A nanobody against the protein component of ribonuclease P

The target is the protein component of ribonuclease P from Flavobacteriaceae, part of the enzyme that trims precursor transfer RNAs. The binding site spans several loops and parts of the neighboring strands and helices. All structures and binding effects described here are inferred by computation, not observed in experiments.

Target sequence: MNYRFPKEEKLKSKKCVELLFSEGAAVTKFPLRLVFIATDLPKNVPVQAGVSVAKRRFKKAVTRNHIKRLMREAYRLHKNEVFNRISTSYAFMFLYIGKQEPTFEEIDASMTRLLEKFIEKIDATNTLEN

Starting nanobody: QVQLVESGGGSVQAGGSLRLSCAASGVISKIARMGWFRQAPGKQREFVAAINIKYGNTYYADSVKGRFTITRDNAKNTMYLQMDSLKPEDTAVYYCNAVRFKRGWRVKQYWGQGTQVTVSS

Backbone model:
């Protein structure tokens, strides 16, 4: 199992991020939300993912960066459950929507269920369109 | 309307090789991605390999990296999976898959009927 989160798996394109928020779908498992689109990626990866923590909710950069690190750690441990199931490439943006600084355990449990919800959503919709 | 037909499955001993083919026909101009999935008895269908039609880039499941190679012949609209160093755990029905992007997060998928690969120890 590859548990790394290398540079080529990180979402950097501003245009792609704009499309995520204008045309994307979402799944939620508090304190996380995942926004996603299906899209071509120019790298040899099935997903490019980013994380976001709003400045309005957490004013100190140290706190935001800590939450982002926890989200990335949880993602890299569970991403292969998604990579093994998807038939096309996606852009992901994970949002922290909690009001308090989380523990890793809270983030990890939420990430696990959030990714399950993502798979359920794409399976239900894409099955109907087959 | 896209039809996918797999071929090249069979039985081999561990360490052997097979080459799968997937011929695509019908309205294929909008297909963005082709790939292979496999399903062993009692298990969920799992991703094996994919190739992006526009860019040519490839992606492999970790369990097959370095052993399997996906390629495509644009002139024949045929995708291939070269499977080397086969192991008993590679035993499964292999399905060809093609994907067209629609809007946002939605896609249209097409599946072949599958071809059996059996690897004996």
């Amino acid at each position: 199992m590859n548990y790394r989160f290398p540079k080529e798996e990180k979402l950097k394109s501003k245009k792609c991020v704009e499309l995520l928020f204008s045309e994307g779908a979402a799944v939620t498992k508090f304190p996380l939300r995942l926004v996603f689109i299906a899209t071509d990626l120019p790298k040899n990866v099935p997903v490019q993912a980013g994380v976001s923590v709003a400045k309005r909710r957490f004013k100190k950069a140290v706190t935001r960066n800590h939450i982002k690190r926890l989200m990335r750690e949880a993602y890299r441990l569970h991403k292969n459950e998604v990579f093994n199931r998807i038939s096309t490439s996606y852009a992901f943006m994970f949002l922290y929507i909690g009001k308090q600084e989380p523990t890793f355990e809270e983030i990890d449990a939420s990430m696990t269920r959030l990714l399950e919800k993502f798979i359920e959503k794409i399976d239900a919709t894409n099955t109907l369109e087959n | 309307q896209v039809q996918l037909v797999e071929s090249g499955g069979g039985s081999v001993q561990a360490g052997g090789s097979l080459r799968l083919s997937c011929a695509a026909s019908g309205v294929i101009s909008k297909i963005a991605r082709m790939g292979w999935f496999r399903q062993a008895p009692g298990k969920q269908r799992e991703f094996v390999a994919a190739i992006n039609i526009k860019y040519g880039n490839t992606y492999y499941a970790d369990s097959v990296k370095g052993r399997f190679t996906i390629t495509r012949d644009n002139a024949k609209n045929t995708m291939y999976l070269q499977m080397d160093s086969l192991k008993p755990e590679d035993t499964a029905v292999y399905y060809c898959n093609a994907v067209r992007f629609k809007r946002g997060w939605r896609v249209k998928q097409y599946w072949g009927q599958g071809t059996q690969v059996t690897v004996s120890s």

Residues are numbered sequentially along each chain, without an antibody numbering scheme. The nanobody meets the target through its three variable loops (CDR1, CDR2 and CDR3) and part of its framework. Each candidate changes the nanobody and is compared with the baseline, the best design so far.

The first candidate has aspartate in place of Asn97 and tryptophan in place of Phe101, both in CDR3. The pair is a large predicted loss for binding, and no reliable bound structure emerges. In the baseline, Asn97 grazes target Ser87, while Phe101 rests against target Ala38, Thr39, Asp40 and Thr88. The larger ring may not fit, or the new charge may be poorly accommodated.

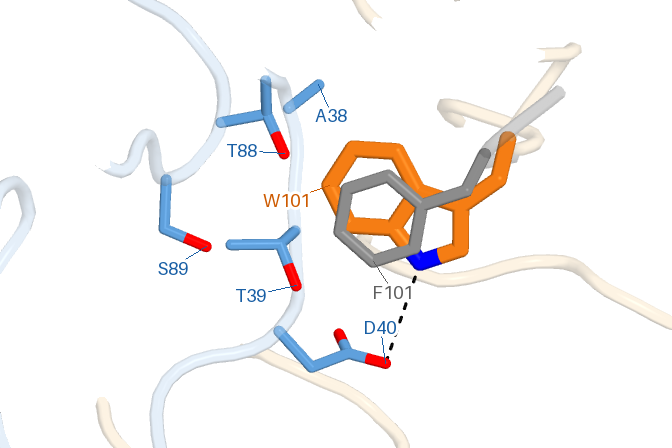
Tryptophan in place of Phe101 near target Ala38, Thr39, Asp40 and Thr88, with the old side chain gray, the new one orange and target residues blue. Here and below, any dashes link polar atoms that lie close in one sampled model; the text follows the consensus of the predictions, so the two can differ.

According to the prediction, alanine in place of Val99 and asparagine in place of Gln109 make the nanobody better at holding the target. Both shorten CDR3 side chains. Ala99 still touches target Ser87 but leaves Thr88, and Asn109 keeps the hydrogen bond to Ser87. Nanobody Arg33 gains hydrogen bonds to the backbone of those same target residues, so the smaller side chains may let that loop settle closer. This candidate becomes the baseline.

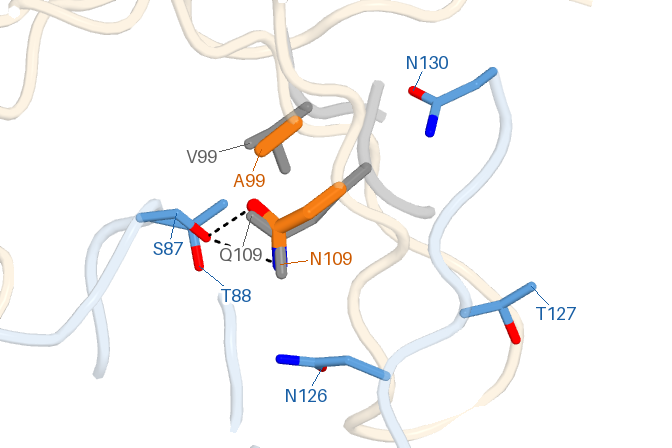
Alanine in place of Val99 and asparagine in place of Gln109, with target Ser87 and Thr88.

When leucine in place of Asn57 and phenylalanine in place of Tyr59 are introduced into CDR2, modelled binding is essentially unchanged. Asn57 hydrogen-bonds to target Asn44 and the backbone of Leu41 and Lys43. Leucine cannot, but it lies against target Pro42, Lys43 and Asn44, which may compensate. Phe59 retains the contact with target Pro46 without a hydroxyl group. The baseline stands.

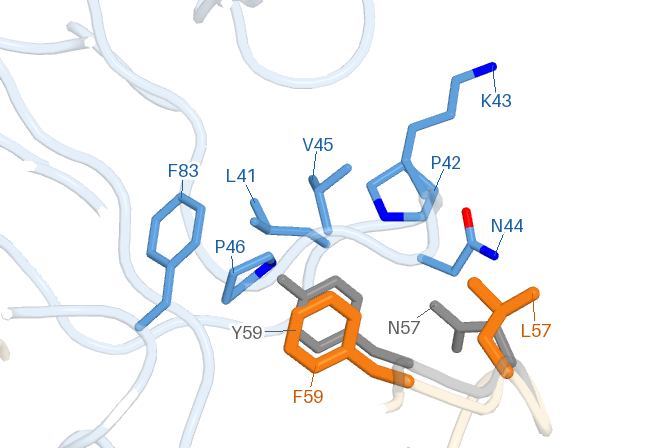
Leucine in place of Asn57 and phenylalanine in place of Tyr59 along target Leu41 to Pro46.

For isoleucine in place of Tyr59 with leucine in place of Asn109, the computed verdict is inconsequential. Ile59 extends the contact from target Pro46 to Asn44 and Val45. Leu109 exchanges the hydrogen bond to target Ser87 for packing against Ser87 and Asn126. Added packing may offset lost polar contact, and neither change is kept.

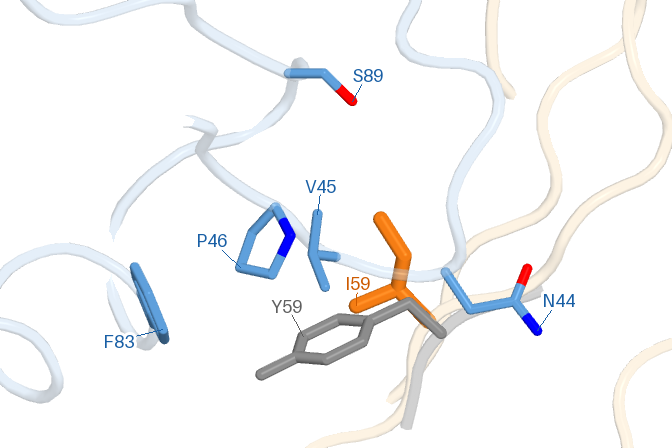
Isoleucine in place of Tyr59 beside target Asn44, Val45 and Pro46.

Lysine in place of Arg33 in CDR1, with alanine in place of Arg106 in CDR3, is a large predicted loss for binding. Arginine's broad guanidinium group can donate hydrogen bonds in several directions, and Arg33 reaches the backbone of target Ser87 and Thr88. Lysine keeps the charge but merely leans on Thr88. Ala106 also gives up the contact with target Thr125, so either loss could matter. Both arginines stay.

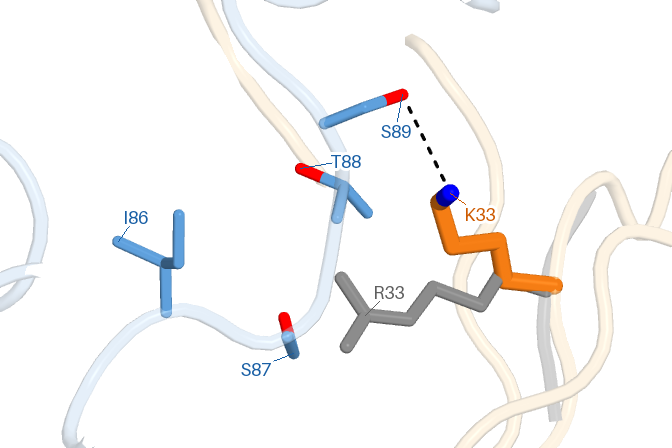
Lysine in place of Arg33 beside target Ile86 to Ser89.

Asparagine in place of Lys54 in CDR2 and threonine in place of Gly104 in CDR3 are predicted to make the nanobody much worse at holding the target. The candidate has no dependable docked structure and is discarded. Lys54 only brushes target Asp40, and Gly104 only brushes target Glu23 and Ile37, so these contacts explain little. Glycine does permit backbone shapes that branched threonine resists, which may matter here.

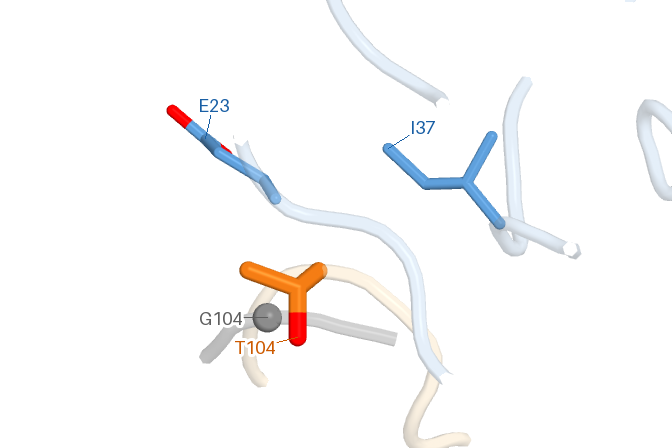
Threonine in place of Gly104 near target Glu23 and Ile37.

With aspartate in place of Gly56 in CDR2 and arginine in place of Lys108 in CDR3, predicted binding improves. Position 56 makes no lasting target contact before or after, while position 108 shifts from target Glu129 to Thr127. Nanobody Asn57 gains a hydrogen bond to the backbone of target Pro42 and loses one to Asn44. Aspartate might influence the shape of CDR2, but the contacts offer no clear cause. Both changes enter the baseline.

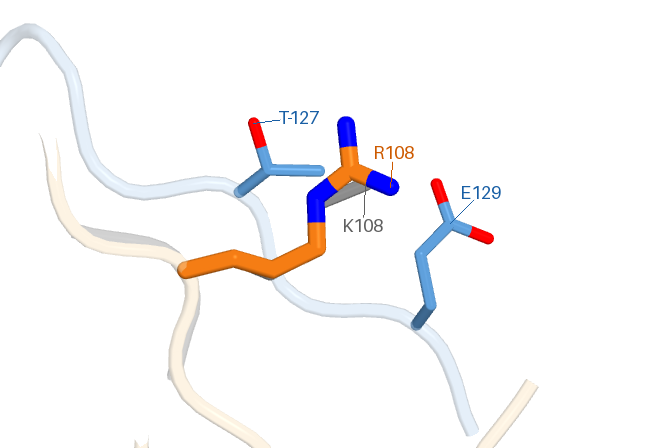
Arginine in place of Lys108 with target Thr127 and Glu129.

Aspartate in place of Thr58 in CDR2, with valine in place of Asn109, is judged inconsequential in the model. Asp58 keeps its backbone hydrogen bond to target Asn44 and adds another through its side chain. Val109 touches target Ser87, but the hydrogen bonds from this position to Ser87 and the Thr127 backbone disappear. These effects may cancel, and the baseline is retained.

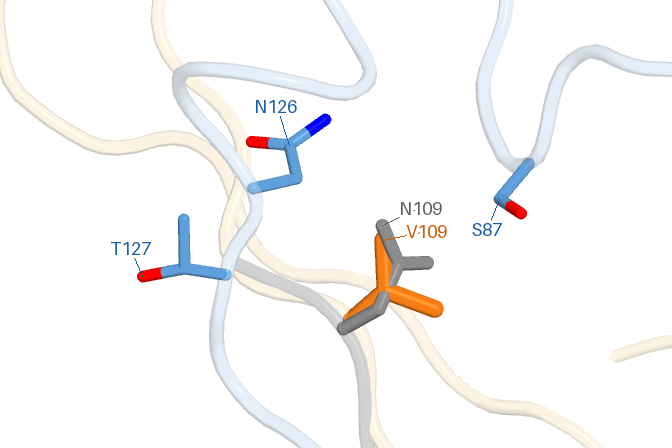
Valine in place of Asn109 near target Ser87, Asn126 and Thr127.

Restoring glycine in place of Asp56, together with serine in place of Gly104, is a predicted loss for binding. Ser104 hydrogen-bonds to the backbone of target Glu23 and pairs backbone to backbone with Ala38, but nanobody Asn57 loses its bond to target Pro42. That bond arrived with Asp56, which fits an indirect role for the aspartate, though serine may carry its own cost. Neither change is adopted.

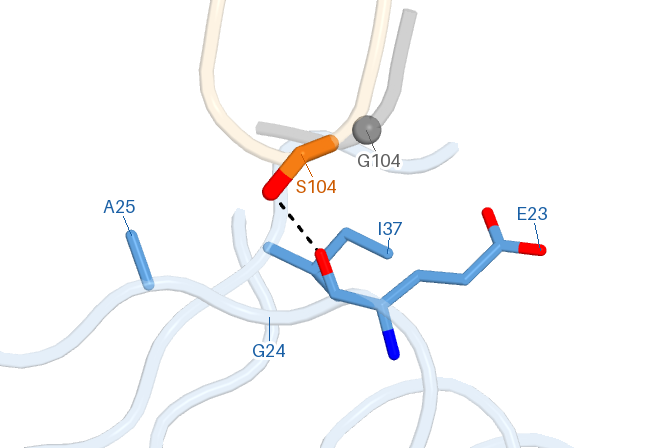
Serine in place of Gly104 near target Glu23, Gly24 and Ile37.

The prediction for histidine in place of Arg33 and glutamate in place of Phe101 is a much poorer hold on the target, with no trustworthy bound arrangement. Histidine lacks the reach of Arg33, which packs against target Ser87 and Thr88 and bonds to the latter's backbone. Glutamate puts a negative charge where the phenyl ring meets target Asp40. Either could disrupt the interface, and the baseline remains.

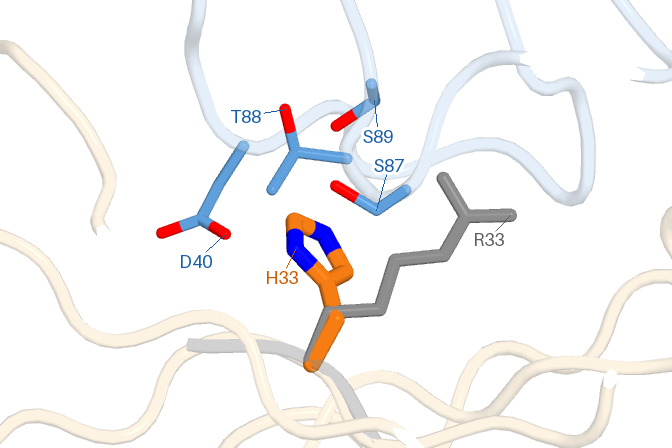
Histidine in place of Arg33, laid onto the earlier design's pose, near target Asp40, Ser87 and Thr88.

When the baseline receives phenylalanine in place of Tyr59 and valine in place of Phe101, expected binding is about the same. Phe59 covers target Asn44, Val45 and Pro46. Val101 retains only target Ala38, while nanobody Gly104 gains a backbone hydrogen bond to that residue. An aromatic ring at 101 thus appears dispensable in this pairing, but the candidate is not carried forward.

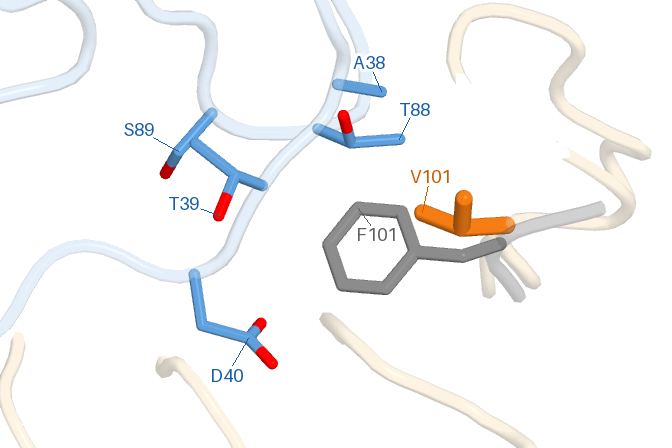
Valine in place of Phe101 near target Ala38, Thr39, Asp40 and Thr88.

For valine in place of Tyr59 with aspartate in place of Asn97, the computed verdict is strongly detrimental. Val59 reaches target Asn44, Val45 and Pro46, as the tolerated isoleucine does, and Asp97 still only skims target Ser87. Nanobody Asn57 loses contacts with target Pro42 and Asn44, and nanobody Ala99 leaves Ser87. Both candidates containing Asp97 fare very badly, which casts suspicion on its charge without isolating it. The baseline is unchanged.

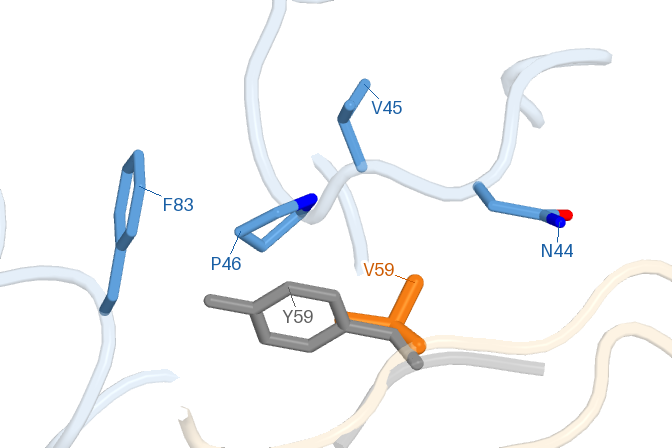
Valine in place of Tyr59 beside target Asn44, Val45 and Pro46.

Lysine in place of Phe101 with arginine in place of Gly104 is a modelled loss for binding. Lys101 forms a salt bridge with target Asp40 but leaves Thr88, and Arg104 hydrogen-bonds to the backbone of target Glu23 and Gly24. Elsewhere, nanobody Asn109 and Trp111 lose contacts with target Thr127 and Leu128, respectively. The new polar bonds may not repay the cost of shedding water and adjusting CDR3. The pair is set aside.

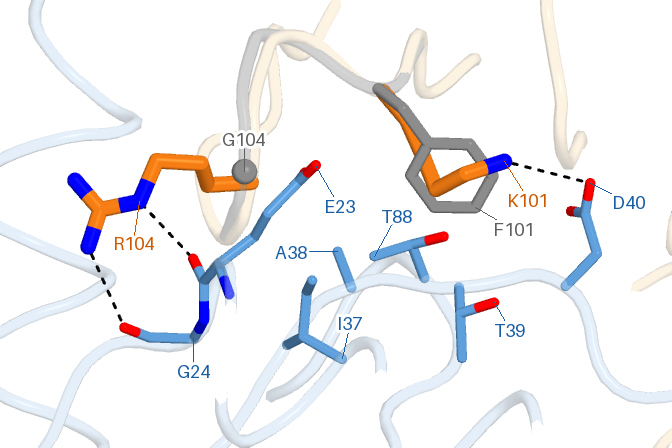
Lysine in place of Phe101 and arginine in place of Gly104, with target Glu23, Gly24, Ala38 and Asp40.

According to the model, phenylalanine in place of Trp105 and tyrosine in place of Val107 leave the nanobody far worse at holding the target, without a convincing complex. In the baseline's CDR3, Trp105 spans target Ala25, Phe36, Lys121 and Thr125, and Val107 sits against target Thr88. A smaller ring may underfill the first surface, while tyrosine may crowd the second. The original residues stay.

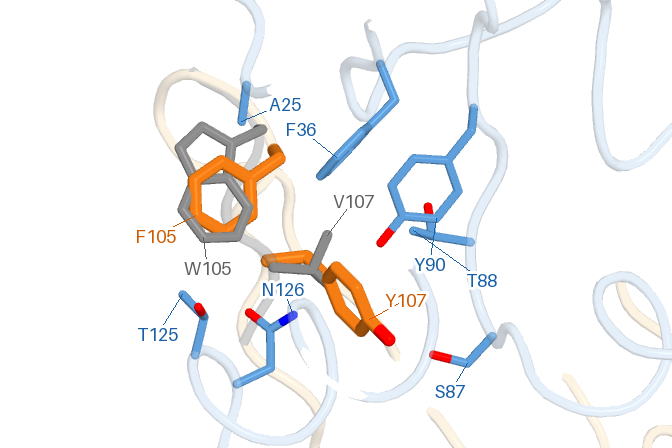
Phenylalanine in place of Trp105 and tyrosine in place of Val107, with target Ala25, Phe36, Thr88 and Thr125.

When leucine in place of Tyr59 and isoleucine in place of Phe101 are introduced, computed binding improves. Leu59 lies along target Asn44, Val45 and Pro46. Ile101 keeps target Ala38, Thr39 and Thr88, more than valine does, while withdrawing from charged Asp40. Nanobody Gly104 gains its backbone bond to target Ala38 and Arg108 meets target Glu129, although Arg33, Asn57 and Asn109 of the nanobody each lose a contact. Medium-sized aliphatic side chains may suit these surfaces, and the pair joins the baseline.

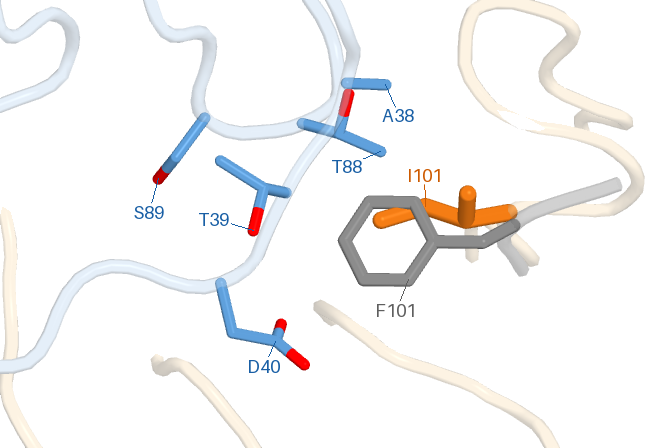
Isoleucine in place of Phe101 near target Ala38, Thr39, Asp40 and Thr88.

That candidate is the best design overall. It carries Asp56, Leu59, Ala99, Ile101, Arg108 and Asn109, has a confidently modelled interface, and is predicted to bind far better than the starting nanobody.

Final nanobody: QVQLVESGGGSVQAGGSLRLSCAASGVISKIARMGWFRQAPGKQREFVAAINIKYDNTLYADSVKGRFTITRDNAKNTMYLQMDSLKPEDTAVYYCNAARIKRGWRVRNYWGQGTQVTVSS

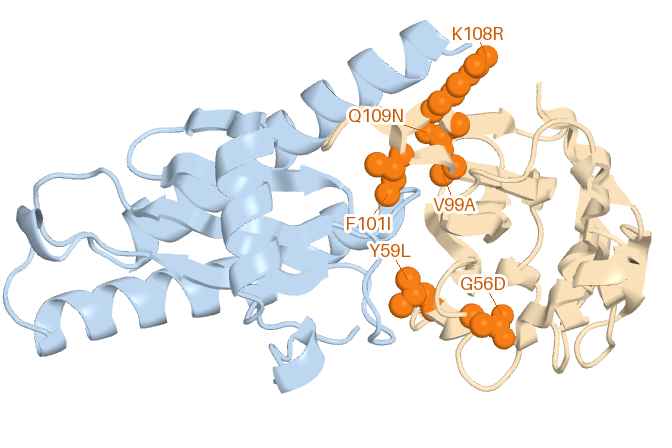
The final complex, with the target pale blue, the nanobody pale orange and side chains that differ from the start as orange spheres.

The predictions favor a binder that hydrogen-bonds to exposed loop backbone and fits nonpolar side chains alongside, though paired changes leave individual contributions uncertain. Around target Ile86 to Thr88, they favor arginine at binder position 33, small Ala99, compact Val107 and Asn109. Along target Asp40 to Pro46, they favor the binder's hydrogen-bonding Asn52 and Asn57 with leucine at 59, although other nonpolar residues are tolerated at 57 and 59. Binder Ile101 and Gly104 meet target Ala38, Trp105 covers the surface around target Phe36, and Arg108 forms a salt bridge with target Glu129. In the framework, Phe47 and Asp62 engage target Asn84 and Asn2, but neither is varied.

The predictions argue against replacing the binder's Arg33 or Trp105, placing aspartate at 97, putting a charge or a larger ring at 101, or adding a side chain at 104. New hydrogen bonds and salt bridges alone do not ensure better predicted binding when the rest of the interface loses its fit.